A histidine in a surface loop stood out at this site on the SnoaL-like domain-containing protein from Actinomycetes. In the starting model, three parts of a 123-residue nanobody met it: CDR1, CDR2 and the framework. Nearby lay a patch of target leucines and phenylalanines. All structures and binding effects described here were computed, and none was measured.

The target sequence: MTTLEQRLQRLEDLEAIRALDAKYCRVLDDGEWAALVDLFTSDGEFIGLSRARGHEELLAFFSGLAEGGLTAFWHHVTNLEIDLDGDTASVRSFLWQPCVLHGVPHVAAGRYRDTVTRAGGRWRYRTKQVLFHYFAPLSEGWGDGVFTLDAARATHPRHQ

The starting nanobody: EVQLVESGGGLVKPGGSLRLSCAASGFTLYSSVMAWFRQAPGKEREFVSAIDILGYTEYADSVKGRFTISRDNAKNSLYLQMNSLRAEDTAVYYCAAKRAALVTVSPENVDVWGQGTLVTVSS

Computed backbone of the complex, before any changes:
Amino acid sequence: MTTLEQRLQRLEDLEAIRALDAKYCRVLDDGEWAALVDLFTSDGEFIGLSRARGHEELLAFFSGLAEGGLTAFWHHVTNLEIDLDGDTASVRSFLWQPCVLHGVPHVAAGRYRDTVTRAGGRWRYRTKQVLFHYFAPLSEGWGDGVFTLDAARATHPRHQ
Amino acid sequence: EVQLVESGGGLVKPGGSLRLSCAASGFTLYSSVMAWFRQAPGKEREFVSAIDILGYTEYADSVKGRFTISRDNAKNSLYLQMNSLRAEDTAVYYCAAKRAALVTVSPENVDVWGQGTLVTVSS
């Protein structure tokens, strides 16, 4: 039987983790790179279009996106599923992301599979992983097989 | 219809150079992680090099410093400049695309393969 205090702490943790994801999207989309990197633990890792581990690599990766041709994006994260375990949690969510790559409108769709941890009263990403199902120019749309999971991926999801 | 077509293979002496090309049709090349793989007779297909949508490159240890991957967005084409060629570089070279994926590309996760172009390094 859980106490009222334990129930309140759980709700506060769930809300703080949702707020972490919302802040991630805002500071990333606004190009606030130092604030973005501060959302990660000191050994935090981003796994997506590239891999970056630790604040130095994270800062270099994110601050270099425009030079690489990815000059604007709008991250829409939905369908959060949070599995709390004390001061850690697993977070799964959906990503829909219009963006501009090499001057051309693109759309990305994918999933996040994240691990977050609380230290010093703050939740931060230990691992943020994105798996893109679709990343292509808006004018292409999507073809056969772009939004399908192959049998190997369906039986062996990342971070299982 | 998505397609990758390699060209530029041939016979070259050890220490020589060769430039492979790969033309993409039916999709936008720079929106994908593009890669080169190679397969020597009797061996499994192995990773050579990749370039992601942001232009970051990766190379197998065996080719670092000798091979350079690049792309031309206007021509929708991928290139592999191969310098200081060795006999062990003899293989069929394949162009490959993985749409919007992690930089790490493997034969199991490639969405589109080319037909391959033969490179023979022999004295």

Residues are numbered sequentially along each chain, without an antibody scheme, which makes that histidine target H102. Each swap was made in the current lead, the best design up to that point, and compared with it.

Round one changed the binder's CDR2 with L54F, a swap predicted to disfavor binding strongly. The leucine had rested against target L49, F61, G68 and L70, whereas the phenylalanine could not be placed reliably. Both side chains are hydrophobic, so the likelier difficulty was fitting a broad, rigid ring into a space that suited leucine.

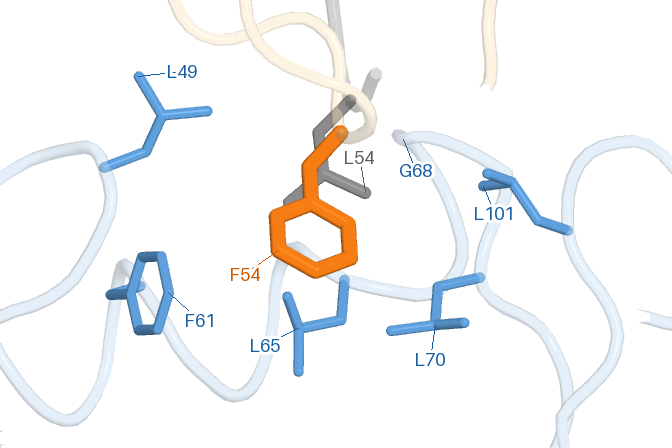
L54F is shown among target L49, F61, L65, G68 and L70, with the old side chain in gray, the new one in orange and target residues in blue. Dashes in these pictures mark polar contacts in a single prediction; the discussion ignores those that don't recur across predictions.

Round two examined L54Y, and the computed result was a loss relative to the current lead. Leucine's contacts with target L49, F61, G68 and L70 again gave way to an uncertain placement. Tyrosine would bring both a ring and a hydroxyl to this nonpolar patch, and either may have been awkward there. L54 stayed.

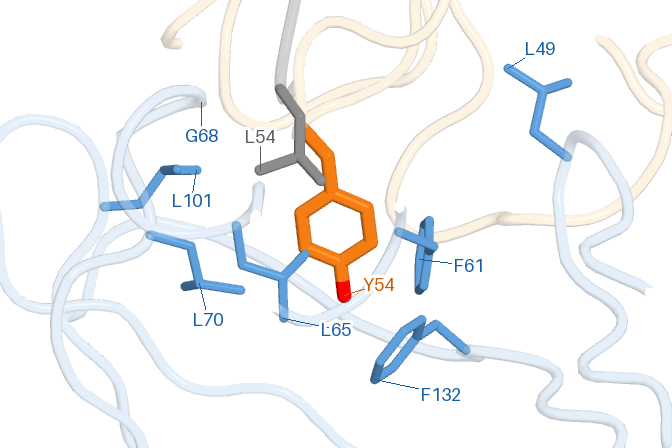
L54Y is shown with target L49, F61, L65, L70 and F132.

In round three, T28A in CDR1 left the binder's predicted potency about where it was. Threonine had lain against target P137 and made two hydrogen bonds to target E140, and alanine kept only the backbone bond. The pose also shifted: binder Y30 reached target H106, while binder L54 and A100 left target G68 and F132, respectively. The threonine side chain seemed dispensable, but the swap offered no advantage and was not kept.

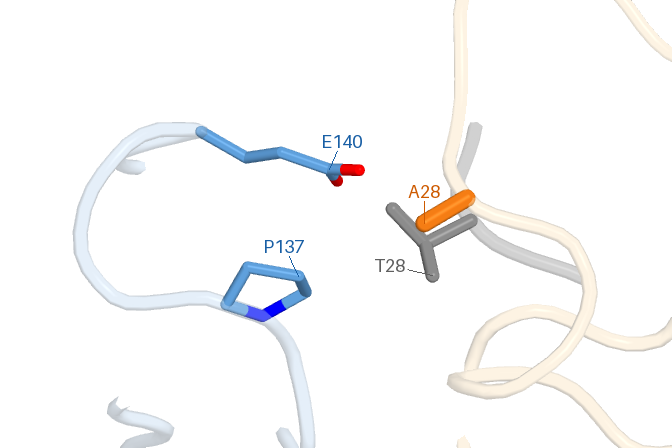
T28A is shown beside target P137 and E140.

Round four brought L102G in CDR3, an improvement in predicted binding over the current lead. The leucine had only grazed target G48 and V130. Glycine was similarly light on target G48, L49 and F132, and binder A100 lost its packing against target F132, so the contacts did not explain the gain. Glycine may have let the loop take a more comfortable backbone shape. This variant became the current lead.

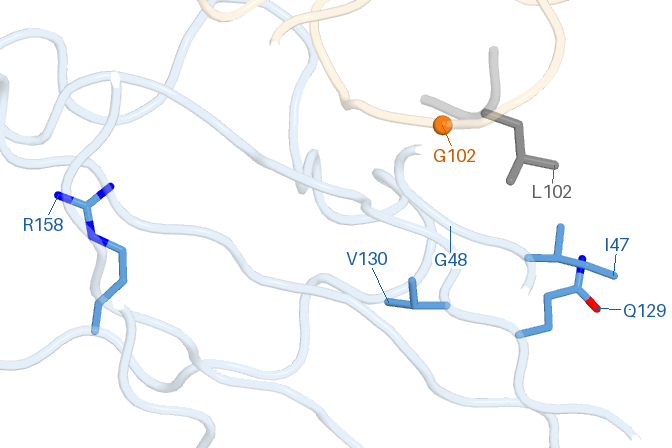
L102G is shown near target I47, G48, Q129 and V130.

In the models of round five, the V103I variant bound about as favorably as the current lead. This CDR3 valine had sat against target I47, G48 and S50, with a hydrogen bond between its backbone and that of G48. Isoleucine, one carbon larger, merely brushed target G48. The contacts left it unclear why so little seemed to be lost, and valine was retained.

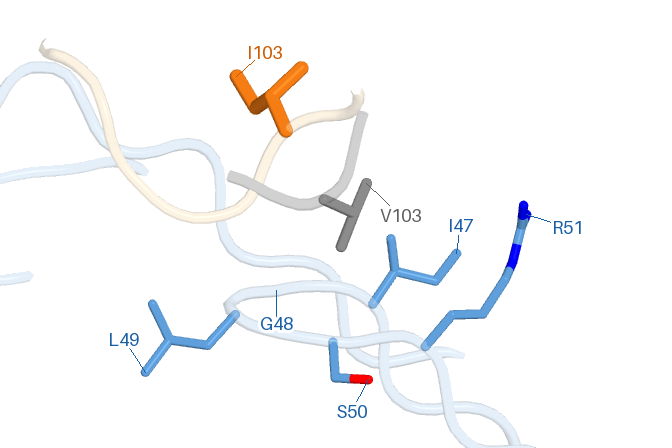
V103I is shown along target I47, G48, L49, S50 and R51.

Round six tested F27P in CDR1, and its predicted effect on binding was negative. Phenylalanine had made only glancing contact with target E140, yet the proline variant had no dependable pose. Position 27 often helps pack CDR1 against the body of a nanobody, so removing the ring may have unsettled the loop. The swap was dropped.

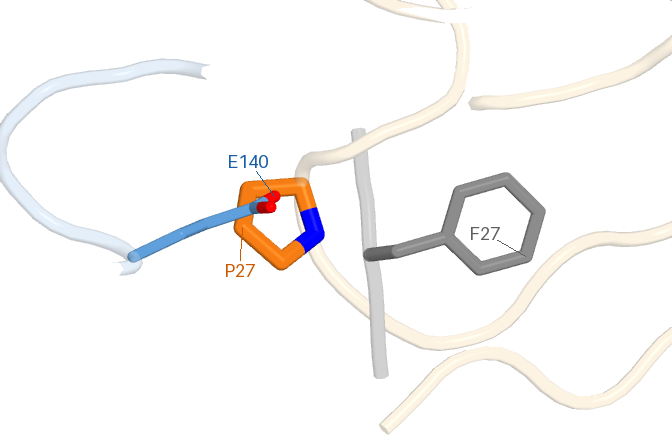
F27P is shown near target E140, with the variant laid onto the earlier design's pose.

Taken on its own in round seven, T28D appeared in the calculations to disfavor binding heavily. Threonine's packing against target P137 and its hydrogen bonds to target E140 were replaced by no well-defined arrangement. Since alanine had been tolerated here, loss of the threonine was an unlikely explanation. More plausibly, the new carboxylate was repelled by that of target E140. T28 remained.

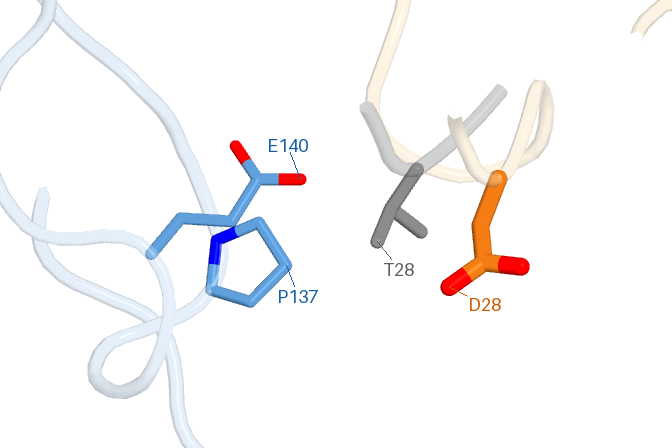
T28D is shown beside target P137 and E140.

Round eight examined T104D in CDR3, and the result was a predicted gain over the current lead. Threonine had found no lasting partner, whereas aspartate formed a salt bridge with target R51, against which binder V103 now also packed. In exchange, V103 left target I47, binder I53 lost its backbone hydrogen bond to target H102, and binder R99 lost its salt bridge with target E140. The new charge pair apparently outweighed these losses, and T104D was carried forward alongside L102G.

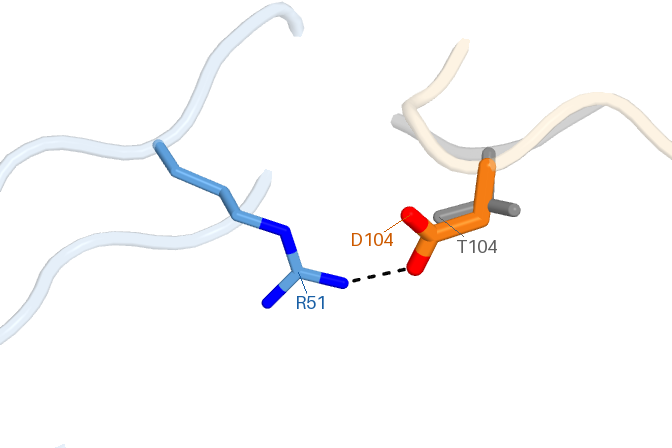
T104D is shown with target R51.

In round nine, L54H rendered the binder far less potent in the predictions. Leucine had been nestled among target L49, F61, L65, G68 and L70, and histidine found no settled position. A polar ring would have few hydrogen-bonding partners among those side chains, which probably compounded the problem of shape suggested by the other rings. The lead kept its leucine.

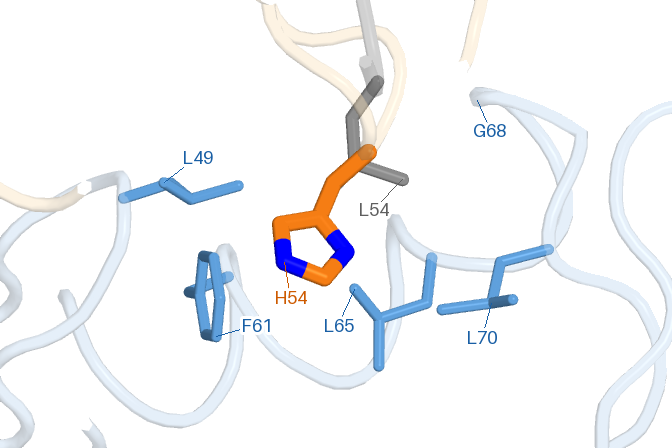
L54H is shown among target L49, F61, L65, G68 and L70.

Round ten introduced A101P in CDR3, a step forward in modelled binding. Alanine had touched target F132 and F135, and proline kept both while adding target L49. Proline's ring offers more nonpolar surface and commonly sits well against aromatic side chains. It also restricts the backbone, which may have held the loop closer to its bound shape. The current lead now carried A101P+L102G+T104D.

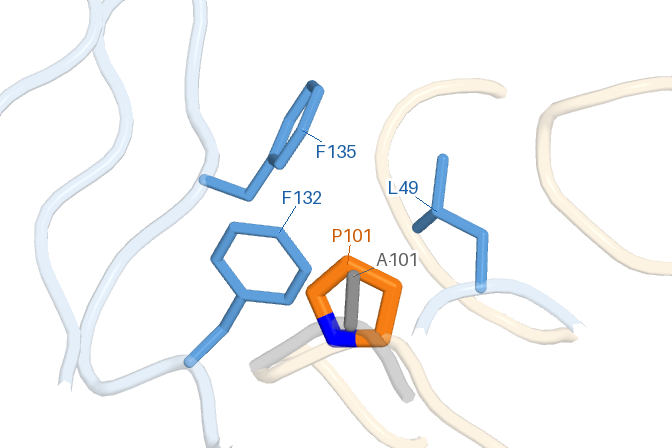
A101P is shown with target L49, F132 and F135.

In the computed complex of round eleven, the V103L variant bound less favorably than the current lead. Valine had made its backbone hydrogen bond to target G48 and leaned on target S50 and R51, while leucine only skimmed target L49. Binder A100 regained target F132, but binder R71 lost its hydrogen bond to target H102. Isoleucine had also shed contacts, without a clear penalty, so the difference may lie in branching at the beta carbon. Valine and isoleucine share that feature, which favors an extended backbone. V103 stayed.

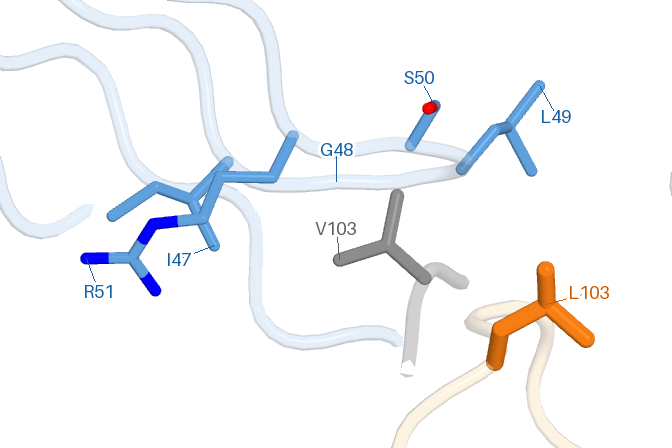
V103L is shown along target I47, G48, L49, S50 and R51.

Round twelve reversed a charge with D104R, and the expected effect on binding was negative. The salt bridge to target R51 disappeared, the new arginine made no consistent contact, and binder V103 came away from target S50. Together with round eight, this suggested that the position benefited from a charge complementary to target R51. Aspartate was retained.

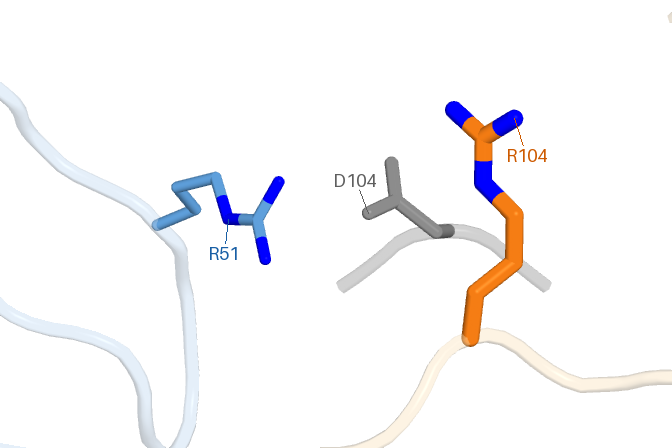
D104R is shown with target R51.

Round thirteen repeated L54Y, now in the lead with the altered CDR3, and the swap was predicted to disfavor binding strongly. This time tyrosine could be placed: it kept leucine's contacts with target L49, F61 and L70 and exchanged target G68 for L65. Those contacts alone did not account for so large a loss. The ring may have reached the right neighbors while fitting them poorly, and the swap was again set aside.

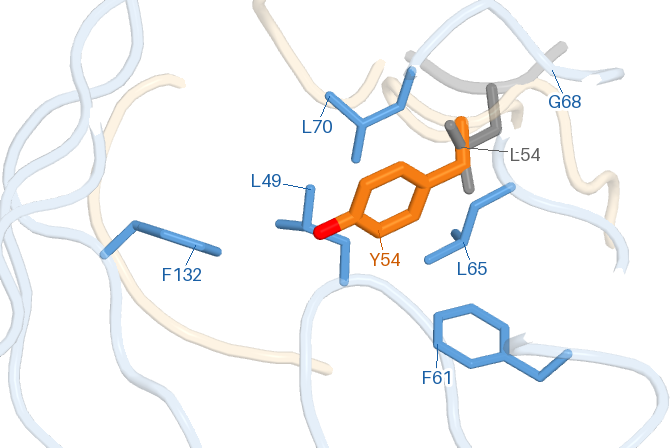
L54Y is shown among target L49, F61, L65, G68, L70 and F132.

Round fourteen examined P101K, with a large computed loss relative to the current lead. Proline had fitted against target L49, F132 and F135, but lysine could not be positioned with confidence. Alanine and proline, both compact and nonpolar, had been accommodated here. A long, charged side chain was presumably too large or too costly to remove from water, and P101 stayed.

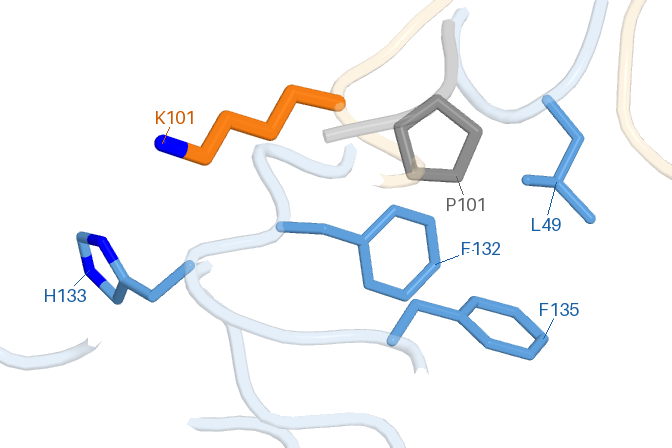
P101K is shown with target L49, F132, H133 and F135.

In round fifteen, F27N made the binder much less potent in the models. Phenylalanine's only contact had been a faint one with target E140, and the asparagine variant gave no trustworthy pose. Two quite different replacements had now lost ground, which pointed to the missing phenylalanine more than to any peculiarity of proline. A role in supporting CDR1 remained the likely reading, and F27 was kept.

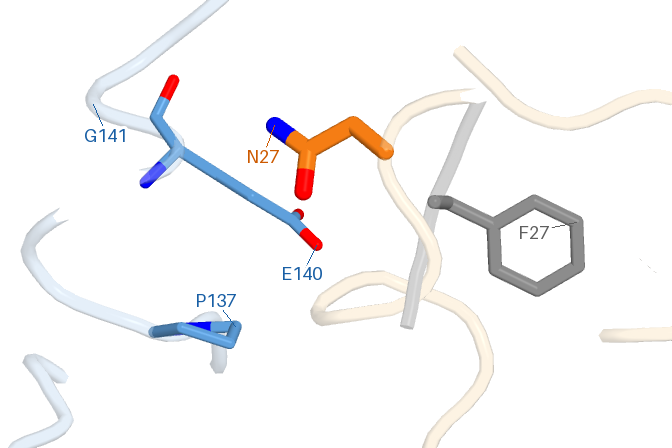
F27N is shown near target P137, E140 and G141, with the variant laid onto the earlier design's pose.

Round sixteen tried S31T in CDR1, a long step backward in predicted binding. Serine had made a hydrogen bond to target H106, while threonine only brushed target H106, F135, A136 and P137. Elsewhere, binder Y30 and N73 gained hydrogen bonds to target H106 and H102, respectively, and binder Y56 met target F61, but binder R71 lost its bond to target H102. One extra methyl group seemed enough to disturb a close fit, and the swap was rejected.

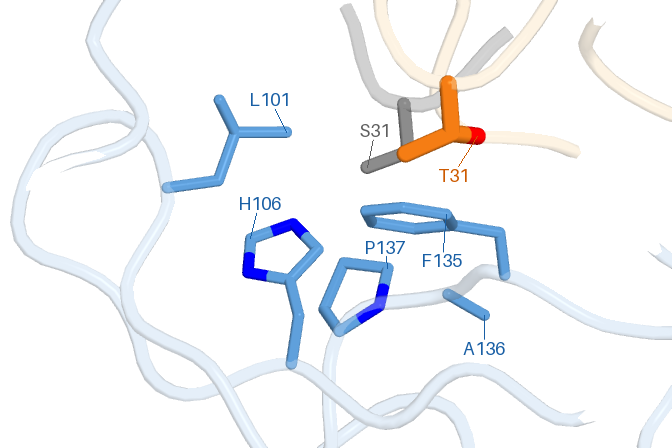
S31T is shown with target L101, H106, F135, A136 and P137.

In the models of round seventeen, the S31N variant bound far less favorably than the current lead. Asparagine preserved the hydrogen bond to target H106 and also pressed against target P137. Binder D52 gained a hydrogen bond to target S50, and binder Y56 met target F61. However, binder T28 lost both its packing against target P137 and its backbone bond to target E140, and binder R71 again let go of target H102. Both larger residues had rearranged the surrounding contacts, suggesting that serine's small size mattered. S31 stayed.

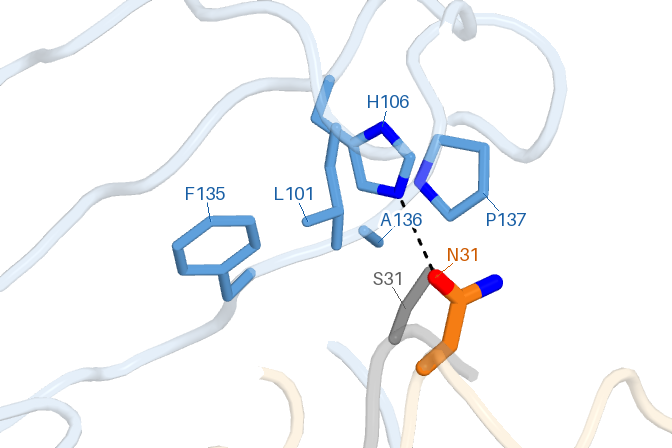
S31N is shown with target L101, H106, F135, A136 and P137.

The best design overall was the lead from round ten, A101P+L102G+T104D. It was predicted to bind far better than the starting nanobody, and its interface was modelled with moderate confidence.

Its sequence: EVQLVESGGGLVKPGGSLRLSCAASGFTLYSSVMAWFRQAPGKEREFVSAIDILGYTEYADSVKGRFTISRDNAKNSLYLQMNSLRAEDTAVYYCAAKRAPGVDVSPENVDVWGQGTLVTVSS

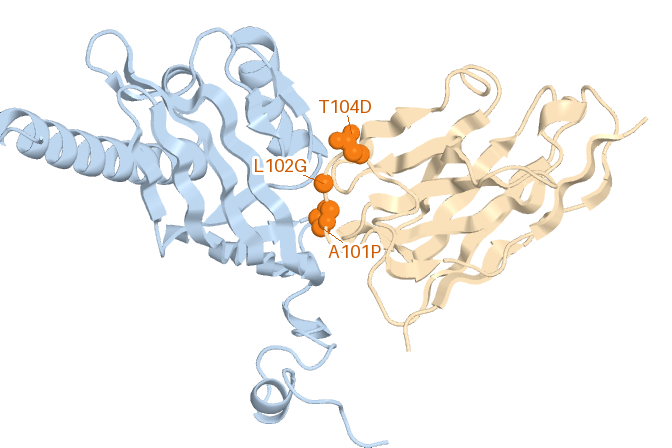
The whole final complex is shown with the target in pale blue, the binder in pale orange and the changed residues of A101P+L102G+T104D as orange spheres.

For this target, the predictions favored a closely fitted nonpolar center. Binder I53, L54 and P101 all met target L49, with I53 also reaching target L101 and F135, L54 covering target F61, G68 and L70, and P101 lying against target F132 and F135. Leucine was preferred to every ring tried at binder position 54. In CDR3, the models favored proline at 101, glycine at 102, a beta-branched residue at 103 beside target G48, and aspartate at 104 to pair with target R51.

Around that center, the favored design held target H102 with binder Y30, I53 and R71, none of which was varied, and target H106 with the small binder S31. It also kept binder F27, probably as a support for CDR1, while binder position 28 accepted threonine or alanine next to target E140. The predictions argued against rings at binder position 54, lysine at 101, leucine at 103, enlarging S31, removing the ring of F27, and placing a like charge opposite target E140 or R51.